Researcher: The target is a DUF1798 domain-containing protein from Nosocomiicoccus.

Target sequence: MNSDLKSSDLRMYLKEVKHKYETAQNGYNYSFENEIQPFLNYADKIATSIESISSDRYYNSDTKVKLSQQITELAMACHKKEFKTRLFNEKFKFISMWFNYIINKELI

Starting nanobody sequence: QLQLVESGGGLVQAGGSLRLSCTASGSVQLMGWFRQGPGKEREFVAVIPEGGTVPYYVDSVKGRFTISRDNAKNTLYLQMNSLKSEDTAVYYCAAKQVGSSNFDYWGKGTRVTVSS

Computed backbone of the complex, before any changes:
């Protein structure tokens, strides 16, 4: 596990999920073992590290659990052609907002 | 040590249905089904995270197979409908824990044979 979460890791996650979703929407069929599983492993490390970040008034324990769950759920969902764009955008916006909060407040 | 025990395999006519079960001896992050047909390499079938809300399927089973989990019982299910002869395989339950890169835990498999 990468115990030293960097701002670049958070930005990379956001770029990758958006790219993977757009690629799936264009008809690409992902290999589970070669493509999806490695990304799920990457997302799991992000989610675990997110829970270890120090809390503040707004980034609290309830938020950490919810954010962690959304990160892992979107990591799977972004590979699915049938995952609705509205749902993708809602999850992406939620994660992006908290990642930007974490970066801007220098919690990492 | 985490143990996985499958059940529910058998003989079925094409077009029929089977439900596979897999009981885990403890909690796991990711559970799934893989299968190995005669003369073929093991292939991914379906997977479901602990939260249970976003399963993923190989294209050949979409719309026919449904994966689900009962976390209270540590049990994974695979409902297989509209079975075809090409679904004939040994079906393996597999699990991955947090922090692992691979599915490290595997059941012994349950045989599914689909006859025409």
């Amino acid at each position: 596990m990468n115990s030293d979460l960097k701002s670049s890791d958070l930005r990379m996650y956001l770029k990758e999920v958006k790219h993977k979703y757009e690629t799936a929407q264009n008809g690409y069929n992902y290999s589970f073992e070669n493509e999806i599983q490695p990304f799920l492993n990457y997302a799991d490390k992000i989610a675990t590290s997110i829970e270890s970040i120090s809390s503040d008034r707004y980034y609290n324990s309830d938020t950490k659990v919810k954010l962690s769950q959304q990160i892992t759920e979107l990591a799977m969902a972004c590979h699915k052609k049938e995952f609705k764009t509205r749902l993708f955008n809602e999850k992406f916006k939620f994660i992006s907002m908290w990642f930007n909060y974490i970066i801007n407040k220098e919690l990492i | 040590q985490l143990q996985l025990v499958e059940s529910g395999g058998g003989l079925v006519q094409a077009g029929g249905s089977l439900r596979l079960s897999c009981t885990a001896s403890g909690s796991v992050q990711l559970m799934g089904w893989f299968r190995q047909g005669p003369g073929k390499e093991r292939e991914f079938v379906a997977v479901i995270p602990e939260g249970g809300t976003v399963p993923y399927y190989v294209d050949s089973v979409k719309g026919r197979f449904t994966i689900s989990r009962d976390n209270a019982k540590n049990t994974l299910y695979l409902q297989m409908n509209s079975l075809k002869s090409e679904d004939t395989a040994v079906y393996y339950c597999a699990a991955k824990q947090v922090g692992s890169s691979n599915f490290d835990y595997w059941g012994k498999g349950t045989r599914v044979t689909v006859s025409s």

Modeller: All structures and binding outcomes here are computed estimates, and none has been measured.

Researcher: Numbering sequentially along each chain, what is the effect of Leu30→Ile + Val47→Ile in the nanobody?

Modeller: Strongly negative for predicted binding. At the start, binder Val47 rests against target Phe32 and Met76, while binder Leu30 grazes target Leu40 and Met76. The variant has no reliable pose, so contacts cannot explain why such conservative replacements cost so much.

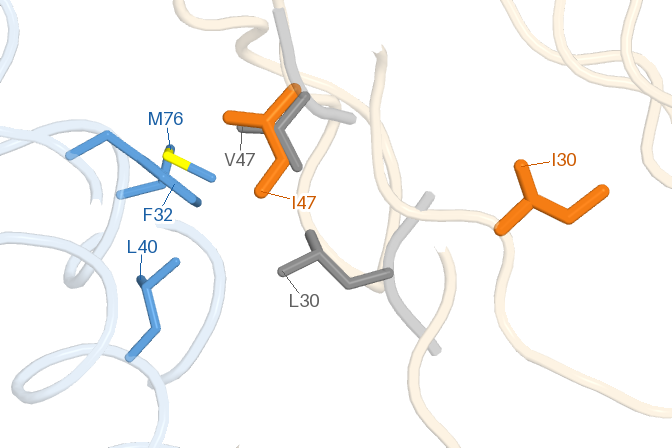
Leu30→Ile + Val47→Ile is laid onto the earlier pose, with old side chains gray, new ones orange, and target Phe32, Leu40 and Met76 blue. In every panel, a dashed line is a polar contact in that particular model; the text follows the consensus of the predictions, so the two can differ.

Researcher: Would Val47→Lys + Val54→Ile + Phe103→Gly help or hurt?

Modeller: Hurt badly, the predictions say, leaving no dependable pose. The original residues together cover target Phe32, Gln37, Met76 and Ala77. Adding a charge and removing a ring probably both suit this largely nonpolar patch poorly.

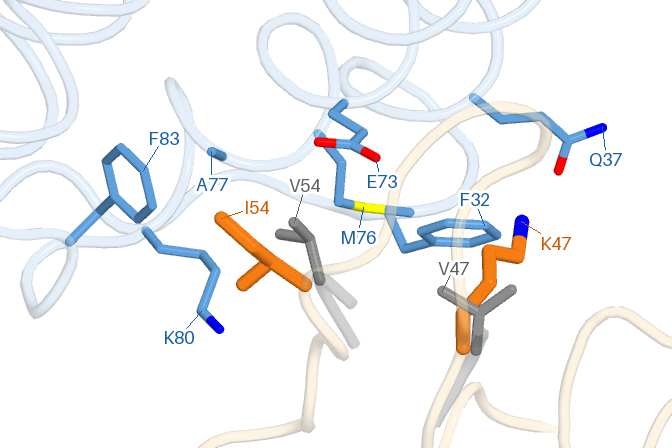
Val47→Lys and Val54→Ile are overlaid on the earlier pose near target Phe32, Met76 and Ala77.

Researcher: Is Val47→Ile + Pro55→Gln + Ser100→Pro a downgrade?

Modeller: No, essentially a lateral move in predicted binding. Binder positions 47 and 55 keep their contacts, and Pro100 adds a backbone hydrogen bond to target Asn41, but binder Gln29 loses its bond to target Asp44. Ile47 is tolerated here, which casts suspicion on Ile30, or the pairing, in the first step.

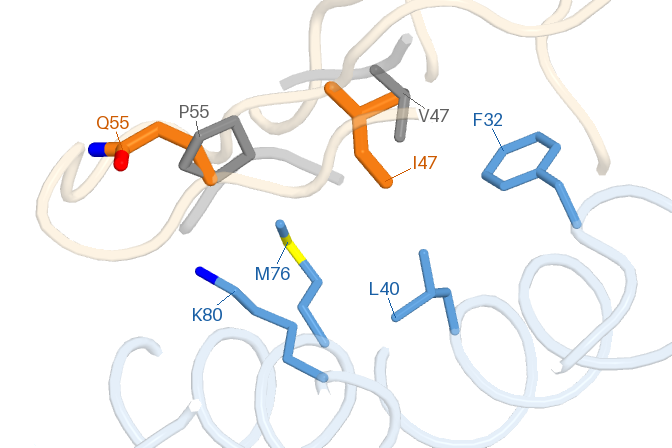
Val47→Ile and Pro55→Gln appear with target Phe32, Met76 and Lys80.

Researcher: Can Val54→Arg + Val98→Thr out-bind the starting design?

Modeller: No, it is predicted to fall far short and cannot be placed reliably. Binder Val98 only brushes target Asp44 and Thr48, whereas binder Val54 sits against target Met76 and Ala77, where a long, charged arginine may fit badly.

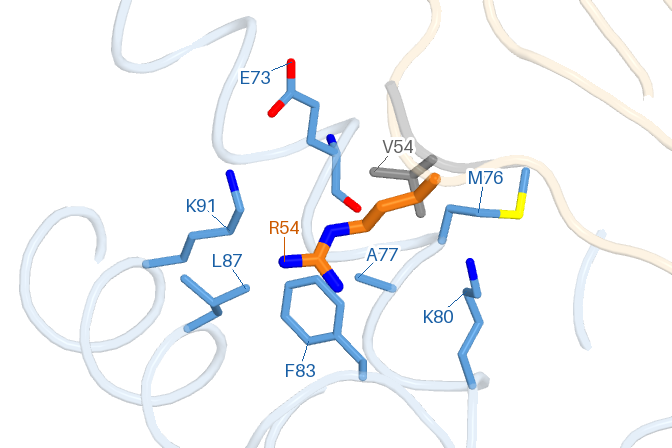
Val54→Arg is superimposed on the earlier pose beside target Met76, Ala77 and Phe83.

Researcher: What does Gln29→Tyr do to binding?

Modeller: Neutral is the prediction, so the starting design remains the current lead. Glutamine's hydrogen bond to target Asp44 gives way to faint contact with target Asp44 and Thr72, suggesting that bond is dispensable.

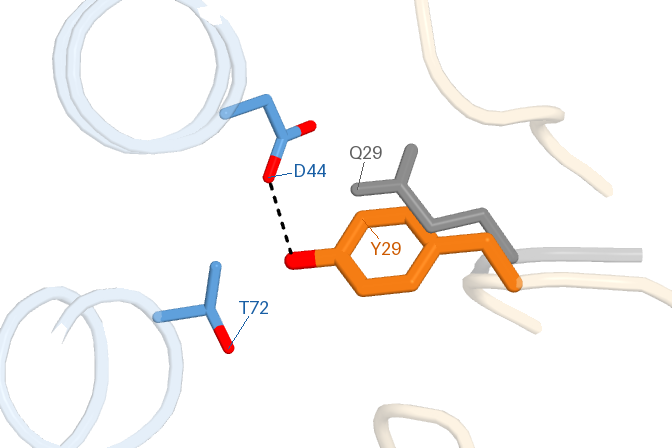
Gln29→Tyr is shown with target Asp44 and Thr72.

Researcher: Would Val98→Arg help or hurt the interaction?

Modeller: Help greatly, as modelled, and it becomes the current lead. Where valine hardly reaches the target helix, arginine forms salt bridges with its Asp44 and Glu51, lies against Thr48 and hydrogen-bonds to target Ser68. Length and positive charge seem to suit this acidic patch. Elsewhere, bonds form to target Thr72 and Glu73, while binder Lys62 and Lys96 lose their links to target Glu82 and Asn41.

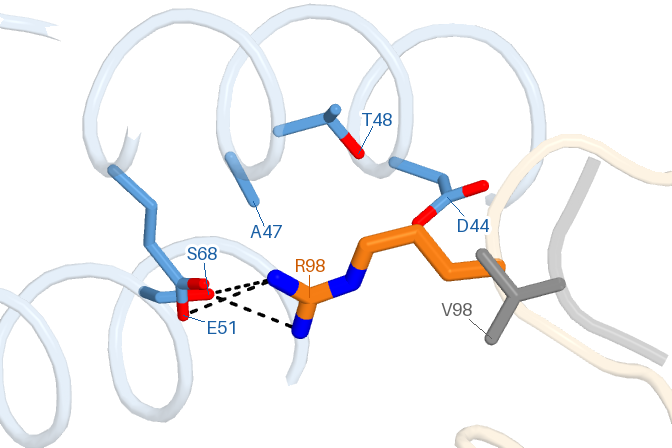
Val98→Arg is shown among target Asp44, Thr48, Glu51 and Ser68.

Researcher: Should Gly51→Gln + Tyr56→Asn count as a downgrade from that lead?

Modeller: Yes, a predicted downgrade. Binder Gln51 gains packing against target Gln69, but of the tyrosine's target partners, Phe32, Ile36, Met76 and Lys80, asparagine keeps only Met76. It may be too small and polar for that surface.

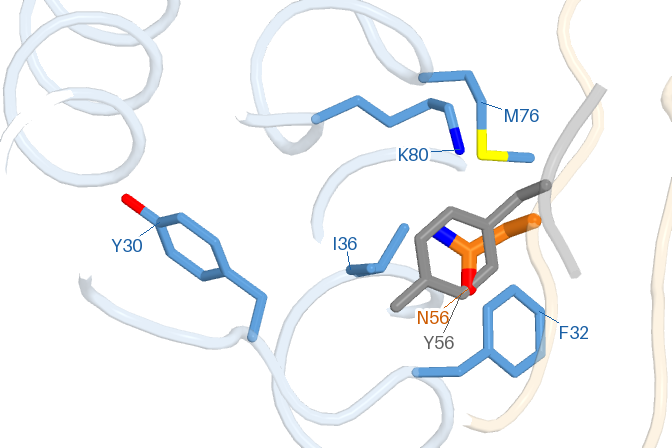
Tyr56→Asn appears with target Phe32, Ile36, Met76 and Lys80.

Researcher: Can Gly51→Ser + Val54→Gly + Ser101→Thr beat the current lead?

Modeller: No, its computed binding falls short. Binder positions 51 and 101 contact the target as before, but glycine gives up valine's packing against target Glu73, Met76, Ala77 and Phe83. That loss is the likeliest cause, though it is not isolated.

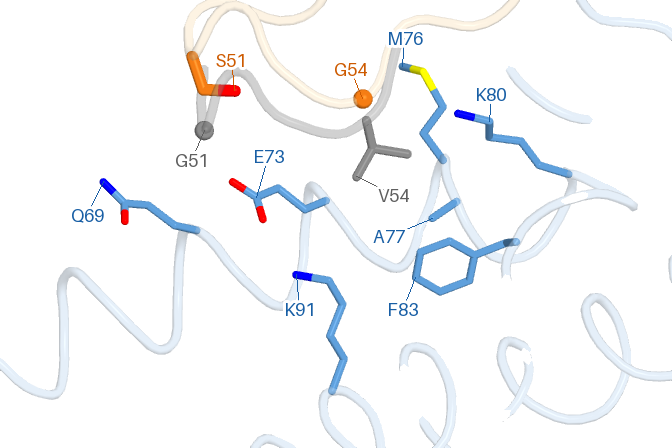
Val54→Gly and Gly51→Ser are drawn with target Glu73, Met76, Ala77 and Phe83.

Researcher: What is the effect of Thr53→Ile + Phe103→Pro?

Modeller: Very negative in the predictions, with no trustworthy pose. Isoleucine lacks the hydroxyl that binder Thr53 offers target Glu73. Proline removes the aromatic ring lying against target Phe32 and Gln37, and could also distort the binder's loop.

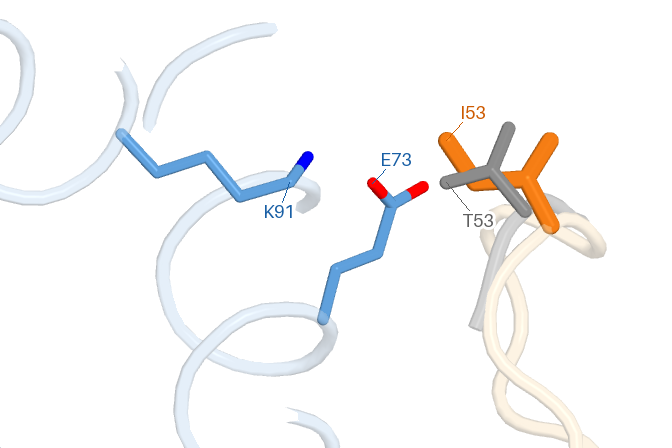
Thr53→Ile is shown beside target Glu73 and Lys91.

Researcher: Does Pro55→Tyr help or hurt?

Modeller: It hurts predicted binding. The backbone hydrogen bond to target Lys80 survives and the large ring adds no contact, while binder Gln29 loses packing against target Asp44 and a bond to target Thr72. The local contacts offer no clear explanation.

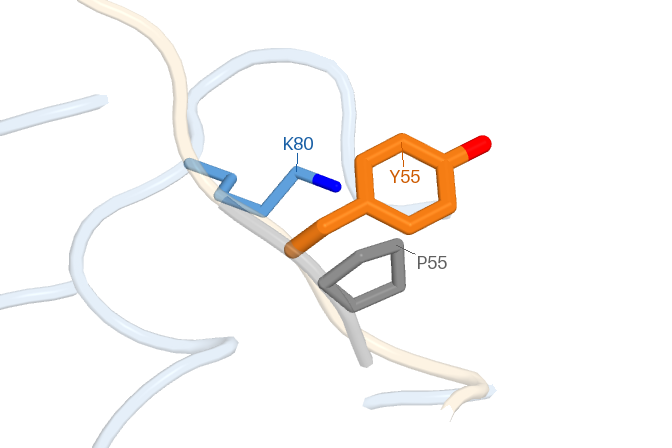
Pro55→Tyr appears next to target Lys80.

Researcher: Is Val28→Thr + Pro55→Ser a downgrade?

Modeller: No, a predicted upgrade, and both replacements carry forward. Binder position 28 has no steady target contact either way, and Ser55 keeps the backbone bond to target Lys80. Binder Gln29 even loses its hydrogen bonds to the target, so contacts do not account for the gain, and neither replacement can take sole credit.

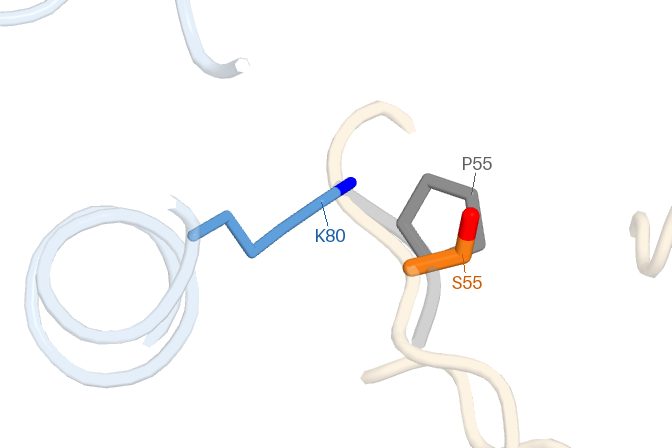
Pro55→Ser is drawn with target Lys80.

Researcher: Can Lys96→Tyr out-bind this new lead?

Modeller: No, it is expected to fall far short. In the current lead, binder Lys96 forms a salt bridge with target Asp44, which tyrosine merely leans against. New hydrogen bonds elsewhere, to target Glu73 and Gln37, do not compensate, suggesting the positive charge matters.

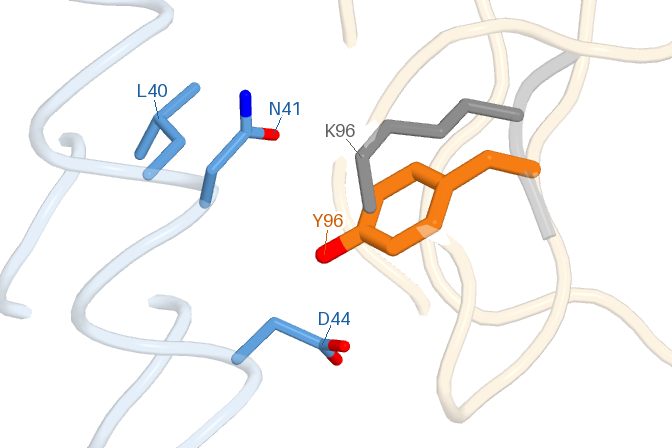
Lys96→Tyr is shown with target Leu40, Asn41 and Asp44.

Researcher: How does Arg98→Thr affect binding?

Modeller: The computed effect is sharply negative. The salt bridges to target Asp44 and Glu51 vanish, and threonine, like the earlier valine, only skims target Asp44 and Thr48. Backbone bonds from binder Gly52 and Thr53 to target Glu73 also go, so arginine may steady the wider interface.

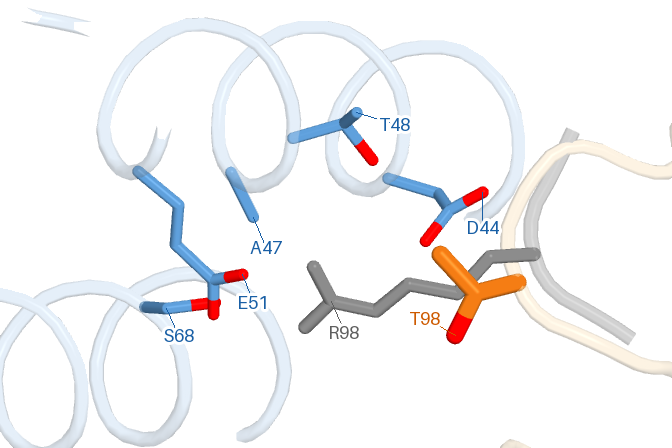
Arg98→Thr appears among target Asp44, Thr48 and Glu51.

Researcher: Would Thr53→Pro + Gly99→Arg + Phe103→Val help or hurt?

Modeller: Hurt severely, by prediction, and no credible pose emerges. Proline cannot donate threonine's hydrogen bonds to target Glu73, arginine may crowd the backbone's approach to target Asp44, and valine offers target Phe32 less surface. Any of these could contribute.

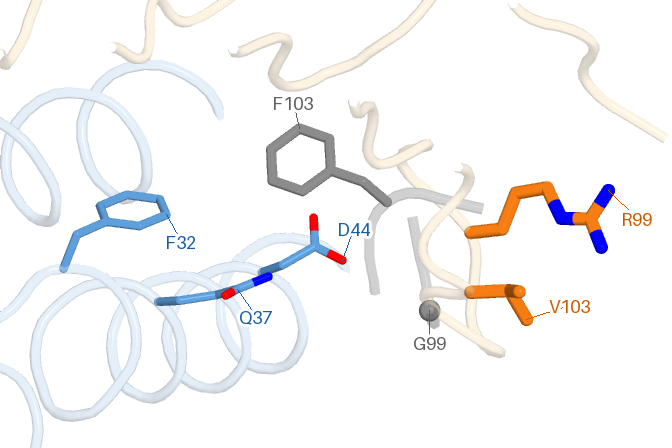
Gly99→Arg and Phe103→Val are shown with target Phe32, Gln37 and Asp44.

Researcher: Should Asn102→Ser be considered a downgrade?

Modeller: No, predicted binding is about level, and the lead keeps asparagine. Either residue only grazes target Gln37, so there is probably little to gain or lose.

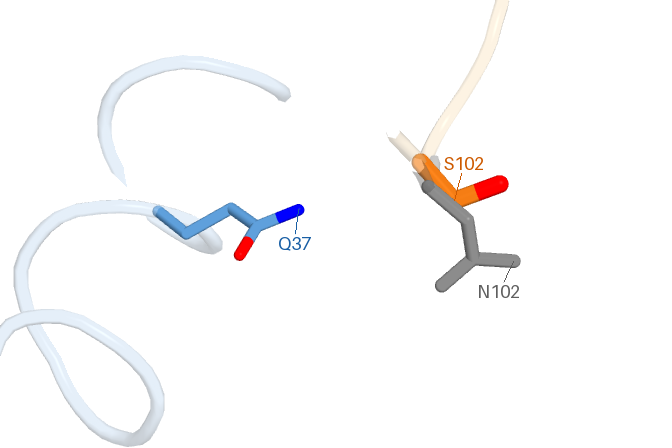
Asn102→Ser is drawn beside target Gln37.

Researcher: Can Gln29→Tyr + Tyr56→Met + Ser101→Asp out-bind the current lead?

Modeller: Yes, in the predictions it can, and it becomes the current lead. Binder Tyr29 turns light contact into packing against target Asp44 and Thr72, with a hydrogen bond to the latter. Binder Asp101 retains the backbone bonds to target Gln37 and Asn41 and adds packing against Asn41. Binder Met56 holds target Met76 and Lys80 but gives up target Tyr30, Phe32 and Ile36. Meanwhile, binder Lys96 trades its salt bridge for a hydrogen bond to target Asn41. Tyr29 alone is neutral in the starting design, so credit stays with the combination.

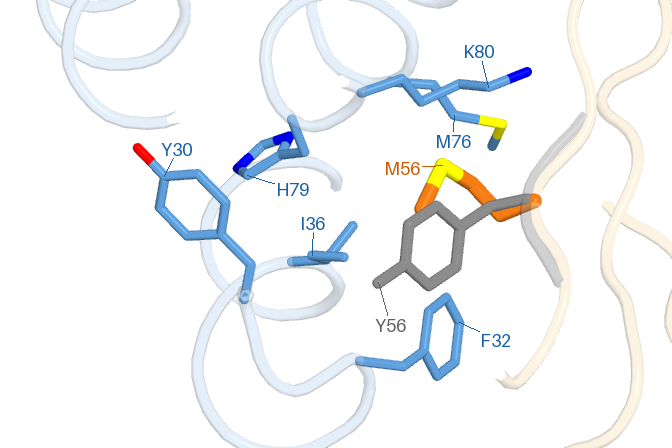
Tyr56→Met appears with target Tyr30, Phe32, Ile36, Met76 and Lys80.

Researcher: What is the effect of Met56→Tyr + Phe103→Leu?

Modeller: Negative, as modelled. Tyrosine regains target Ile36 and the bond to target Tyr30's backbone, and leucine still touches target Phe32 and Gln37. However, binder Lys96 and Asp101 lose bonds to target Asn41 and Gln37, respectively. Leucine may be an imperfect substitute for the flat ring, but this step cannot separate the replacements.

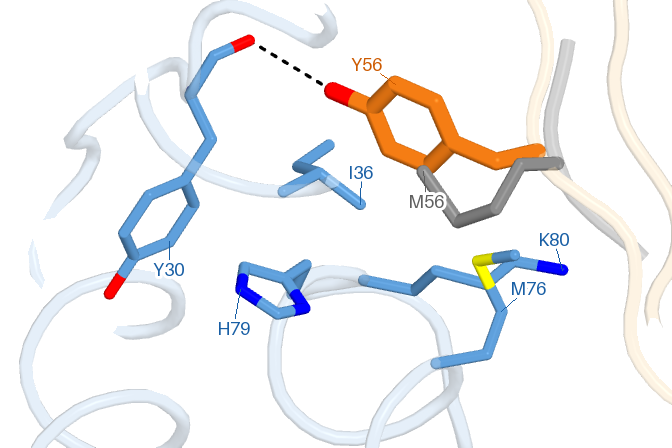
Met56→Tyr is shown with target Tyr30, Ile36, Met76 and Lys80.

Researcher: Would Leu30→Asp + Gly51→Asp help or hurt?

Modeller: Hurt heavily, according to the predictions, with no reliable placement. Binder Leu30 lightly touches nonpolar target Leu40 and Met76, and binder Gly51 lies near target Glu73. Aspartates could bury a charge at the first site and meet repulsion at the second.

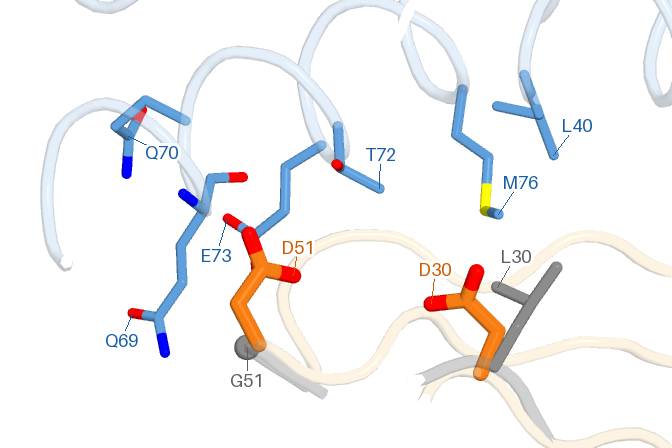
Leu30→Asp + Gly51→Asp is laid onto the earlier pose near target Leu40, Glu73 and Met76.

Researcher: Which design comes out best overall?

Modeller: The one carrying Val28→Thr + Gln29→Tyr + Pro55→Ser + Tyr56→Met + Val98→Arg + Ser101→Asp. It is predicted to bind far better than the start, with a confidently modelled interface.

Its sequence is: QLQLVESGGGLVQAGGSLRLSCTASGSTYLMGWFRQGPGKEREFVAVIPEGGTVSMYVDSVKGRFTISRDNAKNTLYLQMNSLKSEDTAVYYCAAKQRGSDNFDYWGKGTRVTVSS

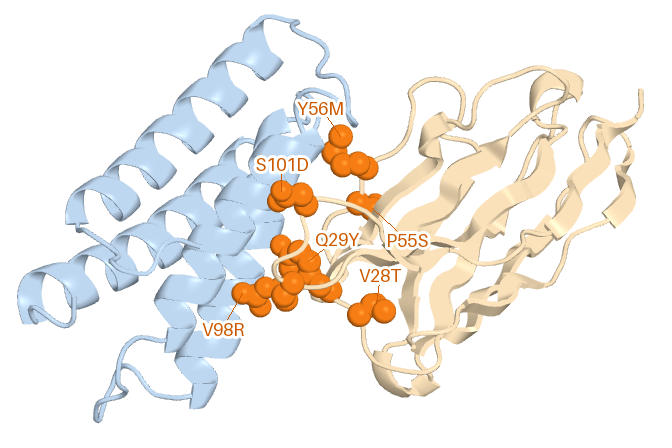
The whole final complex shows the target in pale blue and the binder in pale orange, with side chains that differ from the start as orange spheres.

Researcher: So what does this target want from a binder?

Modeller: Most clearly, the predictions favor long, positive side chains facing its acidic helix: binder Arg98 for target Asp44 and Glu51, and binder Lys96 for target Asp44 or Asn41. Single replacements support both.

They also favor nonpolar cover over target Phe32, Met76 and Ala77, from binder Phe44, Val47, Pro49, Val54 and Phe103, with methionine or tyrosine at 56, though that evidence comes from contacts and combined replacements. Hydrogen bonds surround this patch: binder Thr53 and Gly52 reach target Glu73, binder Tyr29 reaches target Thr72, and the binder backbone at 55, 99 and 101 meets target Lys80, Asp44, Gln37 and Asn41.

In the binder, the predictions argue against a short, neutral residue at 98 and against tyrosine at 55 or 96. More tentatively, they disfavor charge at 30, 47 or 54, a much smaller side chain at 54 or 56, and losing either Thr53's hydroxyl or Phe103's ring.